Nanobody variants against a Thermoproteaceae peroxiredoxin

The starting design is a nanobody (VHH) modelled against a largely helical, hydrophobic patch on a peroxiredoxin from Thermoproteaceae. All structures and effects described here come from comparing computed predictions, and none is measured.

Target sequence: MGERVGIVLASDDPERLYVAATYVATELAMGKEVVIFAAGRSVLALAGRGGAGGPYYEKMRELKVDWHSLLKASKPLGLKIVACETALRIYEVSPDELDKELVDAVSSMYTFLEEVGNGRVVAF

Starting nanobody sequence: QVQLQESGGGLVQPGGSLRLSCAASGFGFRRLVNSWVRQAPGEGREWVSSIIVGHGRTYYDDSVKGRFTIARDNVKNTLYLLMDSLKSDDTAVYYCTTLYIDIEIGAIKLVWGQGTQVTVSS

Backbone model:
């Protein structure tokens, strides 16, 4: 039974999403259980309406640095991703738009923190 | 750069067995997670199995659990998929993938092999 880690995503910036995805993949490879709470603009990225662009995005592509691929590869290792209901309402994202390969549920910060329990929480 | 090449595919009868191999070449990388993914004609890619390099924990899709075994040979640095009790539904192109650290830039990346065909038919 691995230690549990909670991750809060708040951005659709591909650089920040990549850093978070790297942290997640590493914790899973070290035997931790990981739950992501996708809040703020990150729900746009999980709906395919964000997570790309910006001044360094082309360099990220050249280097094959890709947050989406890392998260997808992490899912079979037991990664759970929960989308924030409030964020979906703010950004007018229907639950049906969310990438079903990535997102497991729609819920709240309260439920997320109950699931993480005494585990550490890191925000990106 | 990291390159992956699968081998060991072929034609086999239902109930038969095959062993797939995946050789990695290149330098300046450290593997974190090795995986097998398959794709049947006209379908999307389906994850099959993973092994975490550091502590050897394995994961399997429910459709192959008990029939397939993922393993690594630490001496040869080769990934294997041992497939027993094959069914027609297992017919697909099988790819190996690796999540790895590119040591020169510190980035975690994903690479795919070219694939090897497995056909289960009488």
């Amino acid at each position: 039974m691995g230690e549990r880690v909670g991750i809060v995503l708040a951005s659709d910036d591909p650089e920040r999403l990549y850093v978070a995805a790297t942290y997640v993949a590493t914790e899973l490879a070290m035997g931790k259980e990981v739950v992501i709470f996708a809040a703020g603009r990150s729900v746009l990225a999980l709906a395919g309406r964000g997570g790309a662009g910006g001044p360094y995005y082309e360099k990220m592509r050249e280097l094959k640095v890709d947050w989406h691929s890392l998260l997808k590869a992490s899912k079979p290792l037991g990664l759970k991703i929960v989308a924030c209901e409030t964020a979906l309402r703010i950004y007018e994202v229907s639950p049906d738009e969310l990438d079903k390969e990535l997102v497991d549920a729609v819920s709240s910060m309260y439920t997320f923190l109950e699931e993480v329990g005494n585990g550490r929480v890191v925000a990106f | 750069q990291v390159q992956l090449q699968e081998s060991g595919g072929g034609l086999v009868q239902p109930g038969g067995s095959l062993r797939l191999s995946c050789a990695a070449s290149g330098f300046g990388f450290r593997r974190l997670v090795n995986s097998w993914v398959r794709q049947a004609p006209g379908e999307g890619r389906e994850w099959v199995s993973s092994i975490i390099v550091g502590h050897g924990r394995t994961y399997y899709d429910d459709s192959v659990k008990g029939r397939f075994t993922i393993a690594r040979d630490n001496v040869k640095n080769t990934l294997y998929l041992l497939m027993d009790s094959l069914k027609s539904d297992d017919t697909a192109v099988y790819y190996c993938t690796t999540l790895y650290i590119d040591i020169e830039i510190g980035a975690i990346k994903l690479v795919w092999g070219q694939g090897t065909q497995v056909t289960v038919s009488s």

Residues are numbered sequentially along each chain, without an antibody numbering scheme. The binder's Val33 in CDR1 and Tyr59 in CDR2 rest against target Leu77, framework Trp47 meets target Pro76, and Ile52 in CDR2 covers target Ala29. In CDR3, Leu99, Ile105 and Leu110 lie against target Leu70, Leu63 and Ala73, respectively. Binder Ile108 fits against target Thr22 and Leu70 while its backbone hydrogen-bonds to target Tyr18, and binder Lys109 hydrogen-bonds to the backbone of target Leu63.

Predicted binding strength for the I108V/L110V variant is far lower than for the starting design. Each change removes a carbon from a CDR3 side chain, one facing target Thr22 and Leu70 and the other facing target Ala73, and the binder can no longer be placed reliably. Valine may be too short to reach these helices, although either change could be responsible. The starting design remains the working design.

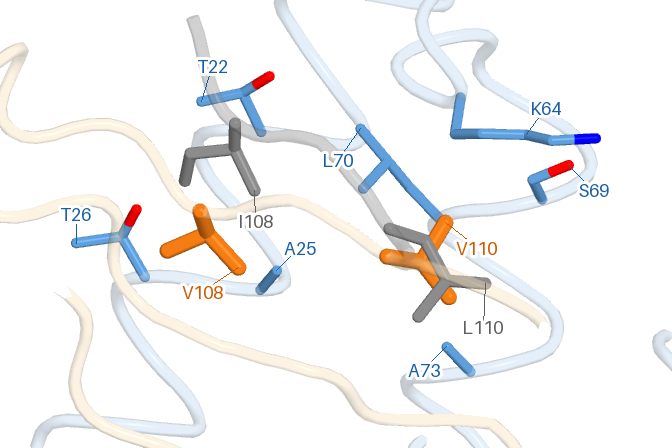
I108V/L110V near target Thr22, Leu70 and Ala73, with old side chains in gray, new ones in orange and target residues in blue. In every panel, a dashed line is a polar contact in that particular model; the text counts only contacts that most of the models share.

For Y59M/I108L, the computed verdict is strongly stabilizing for binding. In CDR2, Met59 takes over the tyrosine's contact with target Leu77. In CDR3, Leu108 keeps the backbone hydrogen bond to target Tyr18 and the packing against Thr22 and Leu70. Elsewhere, binder His55 gains contact with target Met30, and binder Leu110 with target Ser69. Flexible methionine may let the binder settle more closely, but neither change can be credited alone. This variant becomes the working design.

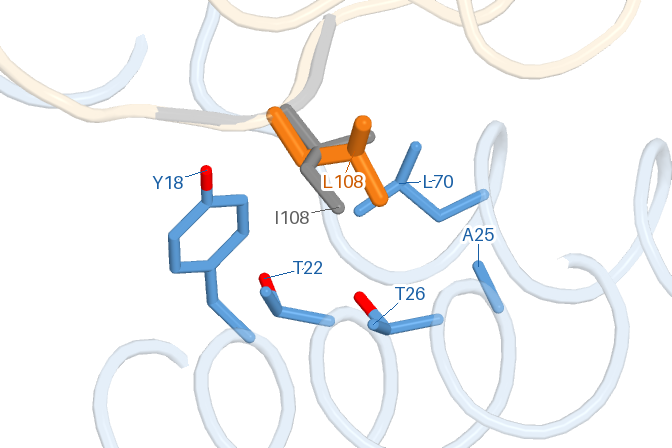
The I108L change among target Tyr18, Thr22, Ala25, Thr26 and Leu70.

Binding to the target, given S50A, is predicted to drop sharply. Ser50 in CDR2 only grazes target Leu77, yet with alanine there is no dependable bound arrangement. So slight a contact does not explain the loss. The serine hydroxyl might help organize the binder's own structure, and the working design keeps it.

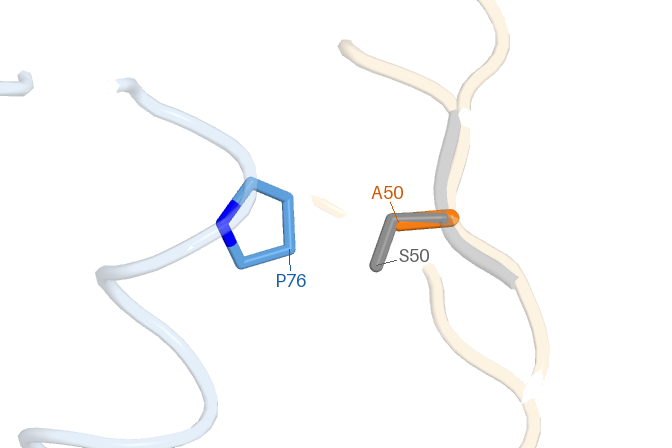
S50A near target Pro76, with the old binder superimposed on the new pose.

The R31I variant seems, in the prediction, to bind far more weakly than the working design. Neither the charged arginine nor the hydrophobic isoleucine makes a consistent contact with the target from this CDR1 position, so the contacts offer no explanation. Arg31 stays.

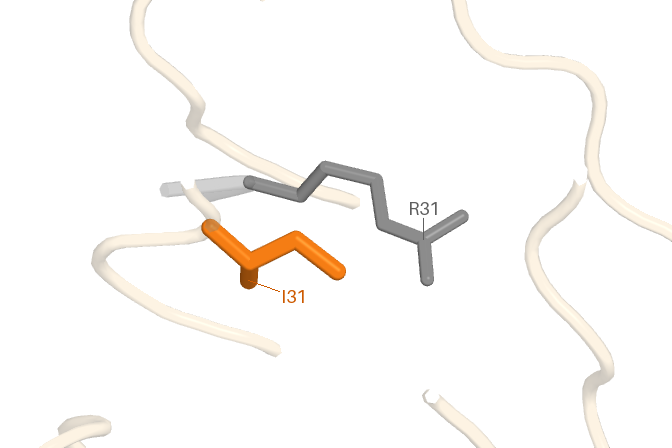
The R31I change, with no target residue near enough to be drawn.

The I52M/L110R pair is computed to be strongly destabilizing for binding. Beforehand, binder Ile52 sits against target Ala29 and binder Leu110 against target Ser69 and Ala73; afterwards, the binder's position is uncertain. Arginine brings a long, charged side chain to small, uncharged neighbours, and methionine may fit over the alanine less snugly than branched isoleucine. Either could contribute, and neither is kept.

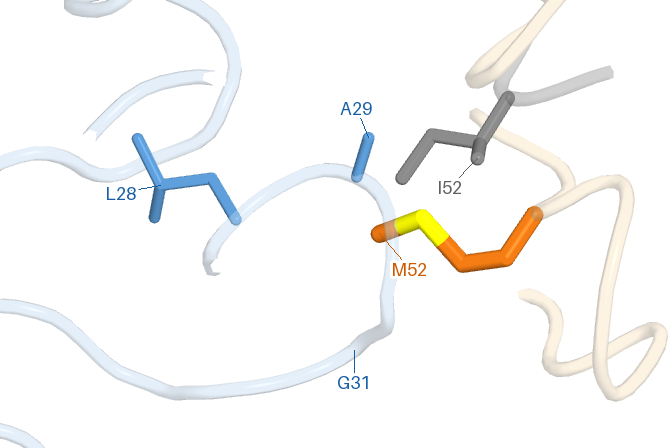
The I52M change beside target Leu28, Ala29 and Gly31.

With R57N, expected binding falls steeply. Arg57 in CDR2 has no persistent partner on the target, but replacing it with short, neutral asparagine leaves no trustworthy model of the complex. No direct contact accounts for this, and the arginine is retained.

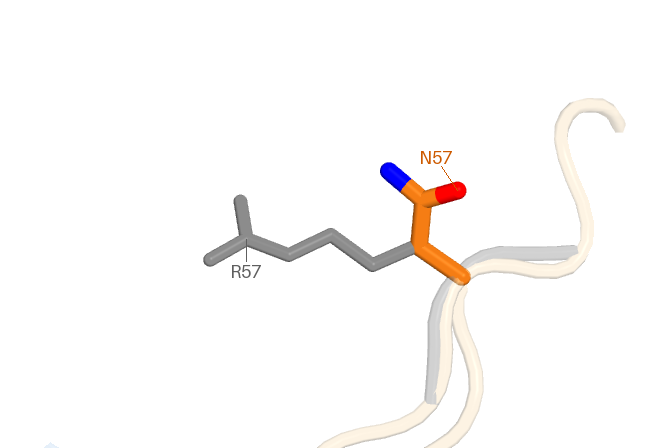
R57N with the old binder overlaid on the new pose and no target residue within drawing distance.

Modelled binding strength for the L99I variant is higher than for the working design. At this stage Leu99 in CDR3 lies against target Ala73, and isoleucine does the same, while binder Leu108 loses its contact with target Leu70. The contacts alone do not explain the gain. Isoleucine has the same size and hydrophobicity as leucine but branches nearer the backbone, a shape that may suit this helix face better. Ile99 joins the working design.

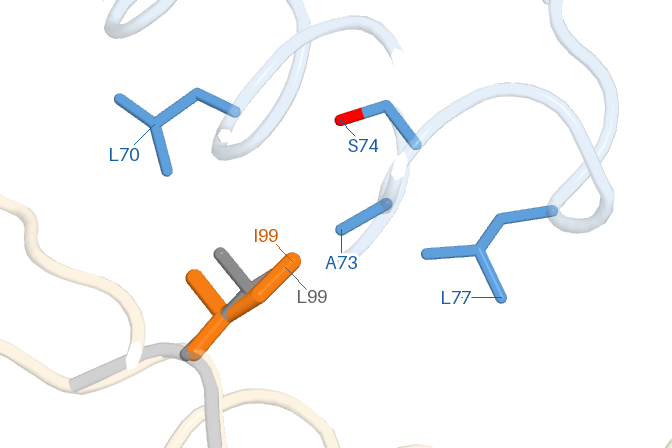
The L99I change facing target Leu70, Ala73, Ser74 and Leu77.

For I99N, the predicted verdict is heavily destabilizing for binding. Binder Ile99 rests on target Ala73, whereas the asparagine variant finds no convincing placement. The side chains are broadly similar in size, which points to polarity: an amide is probably costly to bury against a mostly nonpolar surface. The working design keeps Ile99.

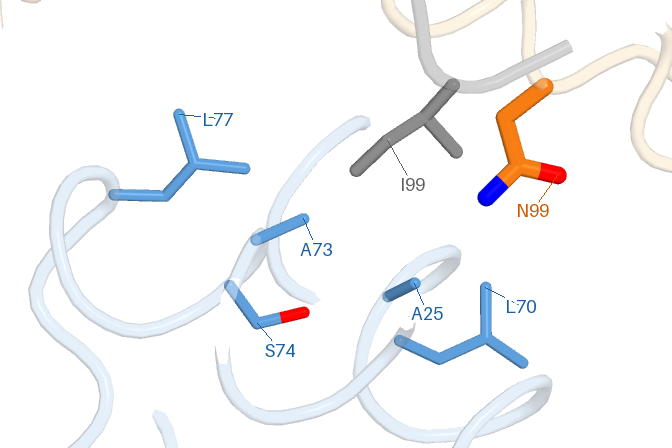
The I99N change with target Ala25, Leu70, Ala73, Ser74 and Leu77.

Given A107Y, computed binding drops a long way. Ala107 in CDR3 only brushes target Tyr18 and Val65, while tyrosine packs against both. The added contact therefore does not translate into a better design, perhaps because making room for the ring strains the loop beside binder residues 108 to 110. Ala107 is retained.

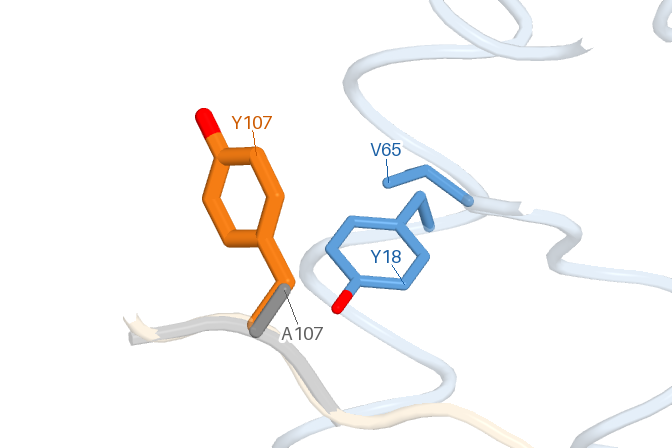
The A107Y change next to target Tyr18 and Val65.

Predicted binding for the H55T/L108I variant is stronger than for the working design. His55 in CDR2 by now touches target Ala29 and Met30 only lightly, and threonine keeps that light touch while extending it to target Gly31. Returning binder position 108 to isoleucine preserves the backbone hydrogen bond to target Tyr18 and the contact with Thr22, and restores packing against Leu70. That hydrophobic contact is a plausible source of the gain, though the effects of the two changes cannot be separated. Both are carried forward.

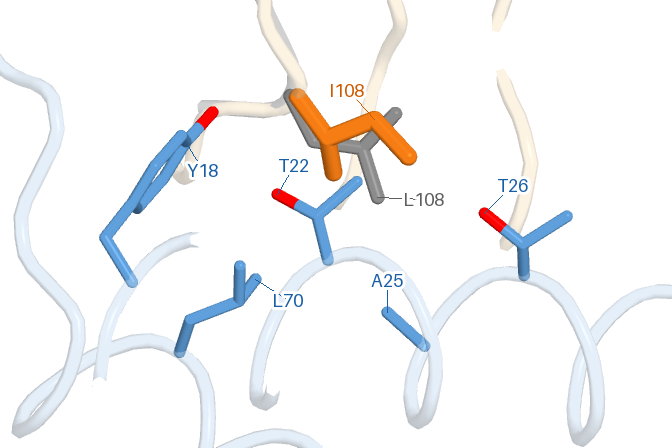
The L108I change among target Tyr18, Thr22, Ala25, Thr26 and Leu70.

The I99W/L110Y variant is modelled as strongly destabilizing for binding. Binder Ile99 meets target Leu70 and Ala73, and binder Leu110 meets target Ser69 and Ala73, so both rest on the same short stretch of helix. With two aromatic side chains there, the binding mode becomes uncertain, possibly through crowding by one or both. The working design is unchanged.

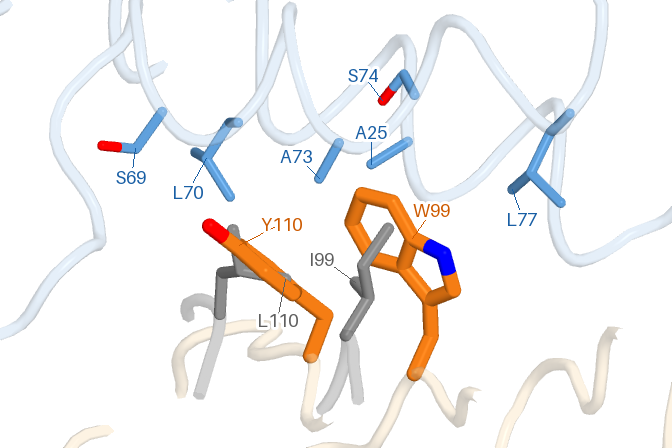
I99W/L110Y around target Ser69, Leu70, Ala73 and Leu77.

Binding, given V33Y/I108F, is expected to fall sharply. Val33 in CDR1 normally contacts target Leu77, while Ile108 in CDR3 engages target Tyr18, Thr22 and Leu70. The variant has no well-defined position on the target. The rings remain largely hydrophobic, so excess bulk at either site is a likelier cause than polarity. Neither change is adopted.

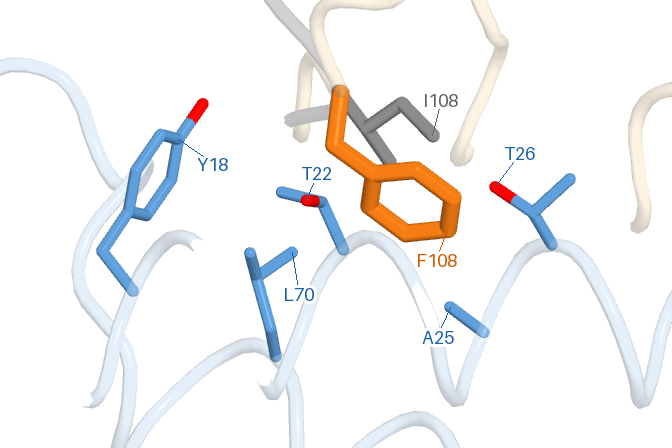
The I108F change near target Tyr18, Thr22 and Leu70.

Computed binding strength for the M59W variant is lower than for the working design. Tryptophan at this CDR2 position still lies against target Leu77, as methionine does. Its large, rigid ring may simply conform to the leucine less well than a flexible chain. Met59 stays.

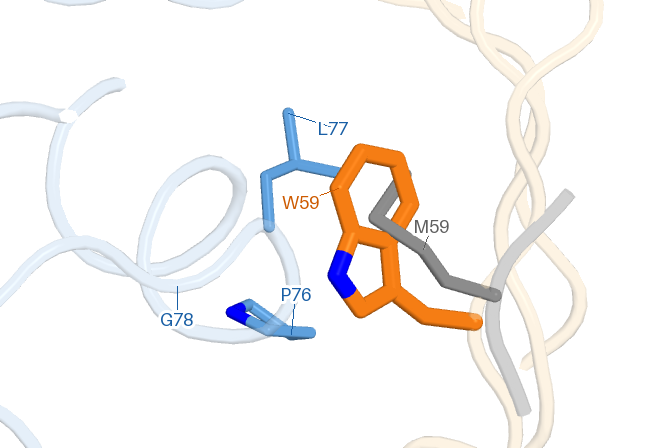
The M59W change beside target Pro76, Leu77 and Gly78.

For M59Y/L110Y, the prediction is a large destabilization of binding. Binder Met59 contacts target Leu77 and binder Leu110 contacts target Ser69 and Ala73, but with tyrosine at both sites the complex cannot be modelled with confidence. The starting design accommodates Tyr59, which casts more suspicion on Tyr110 without isolating it. Both changes are set aside.

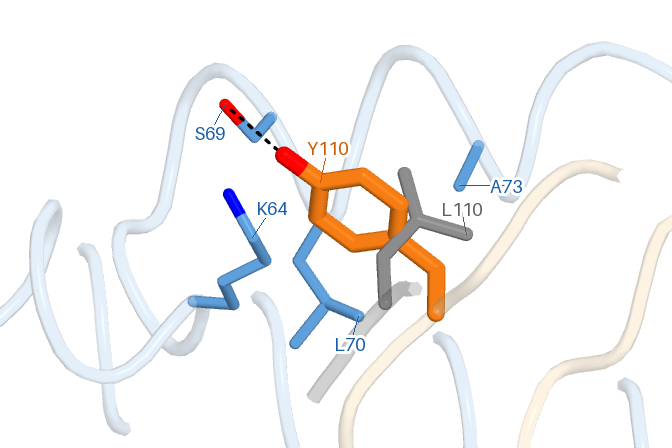
The L110Y change with target Lys64, Ser69, Leu70 and Ala73.

With T55V/L110R, predicted binding drops steeply. Binder Thr55 only skims target Ala29, Met30 and Gly31, whereas binder Leu110 sits against target Ser69 and Ala73, and the variant has no reliable placement. Arginine at 110 is shared with the I52M/L110R variant, suggesting that its charge or length is unwelcome, although losing the threonine hydroxyl may also matter. Neither change is kept.

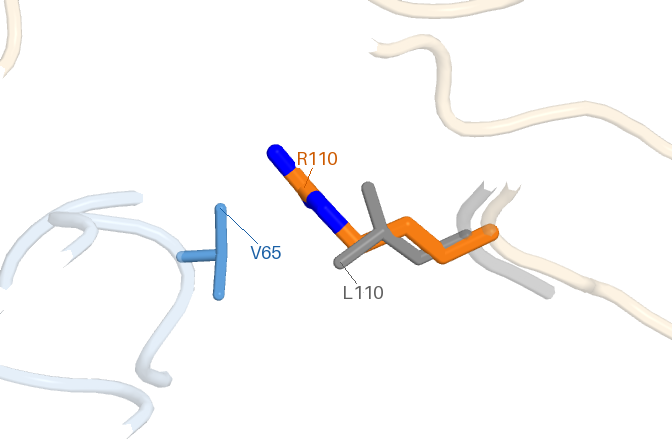
L110R near target Val65, with the old binder superimposed on the new pose.

The best design overall is the working design reached with H55T/L108I. It differs from the start by H55T/Y59M/L99I, since position 108 has returned to isoleucine. Its modelled interface is confident, and its predicted binding is far better than that of the starting design.

Final nanobody sequence: QVQLQESGGGLVQPGGSLRLSCAASGFGFRRLVNSWVRQAPGEGREWVSSIIVGTGRTMYDDSVKGRFTIARDNVKNTLYLLMDSLKSDDTAVYYCTTIYIDIEIGAIKLVWGQGTQVTVSS

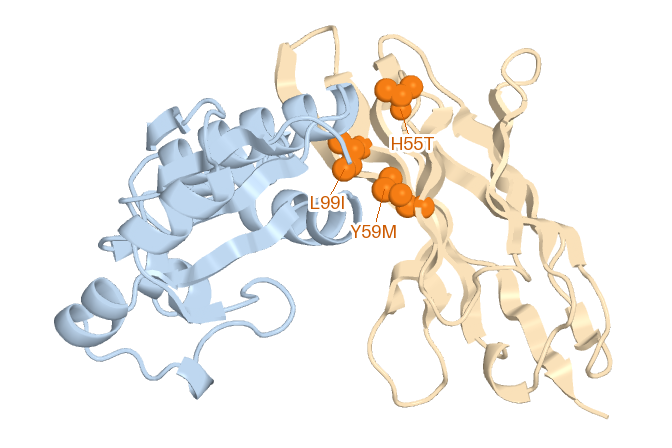
The whole final complex, with the target in pale blue, the binder in pale orange and the side chains changed by H55T/Y59M/L99I as orange spheres.

Against this target, the predictions favor medium-sized aliphatic side chains fitted to the helices. In CDR3, that means Ile99 on target Leu70 and Ala73, Ile108 on target Thr22 and Leu70, and Leu110 on target Ser69 and Ala73, with leucine also accommodated at 108. Hydrogen bonds link the backbone of binder Ile108 to target Tyr18, and binder Lys109, which also lies against target Lys64, to the backbone of target Leu63. Around this core, binder Leu32 and Ile52 cover target Ala29, binder Trp47 meets target Pro76, and binder Val33 and Met59 share target Leu77, with flexible methionine preferred to tryptophan at 59.

The predictions disfavor polar asparagine at binder position 99 and bulky tyrosine at 107. Variants with aromatic rings at 33, 99, 108 or 110, valine at 108 and 110, or arginine at 110 also fare poorly, though that evidence comes from paired changes. Finally, they favor keeping binder Arg31, Ser50 and Arg57, whose replacements are costly even though these residues make little or no contact with the target.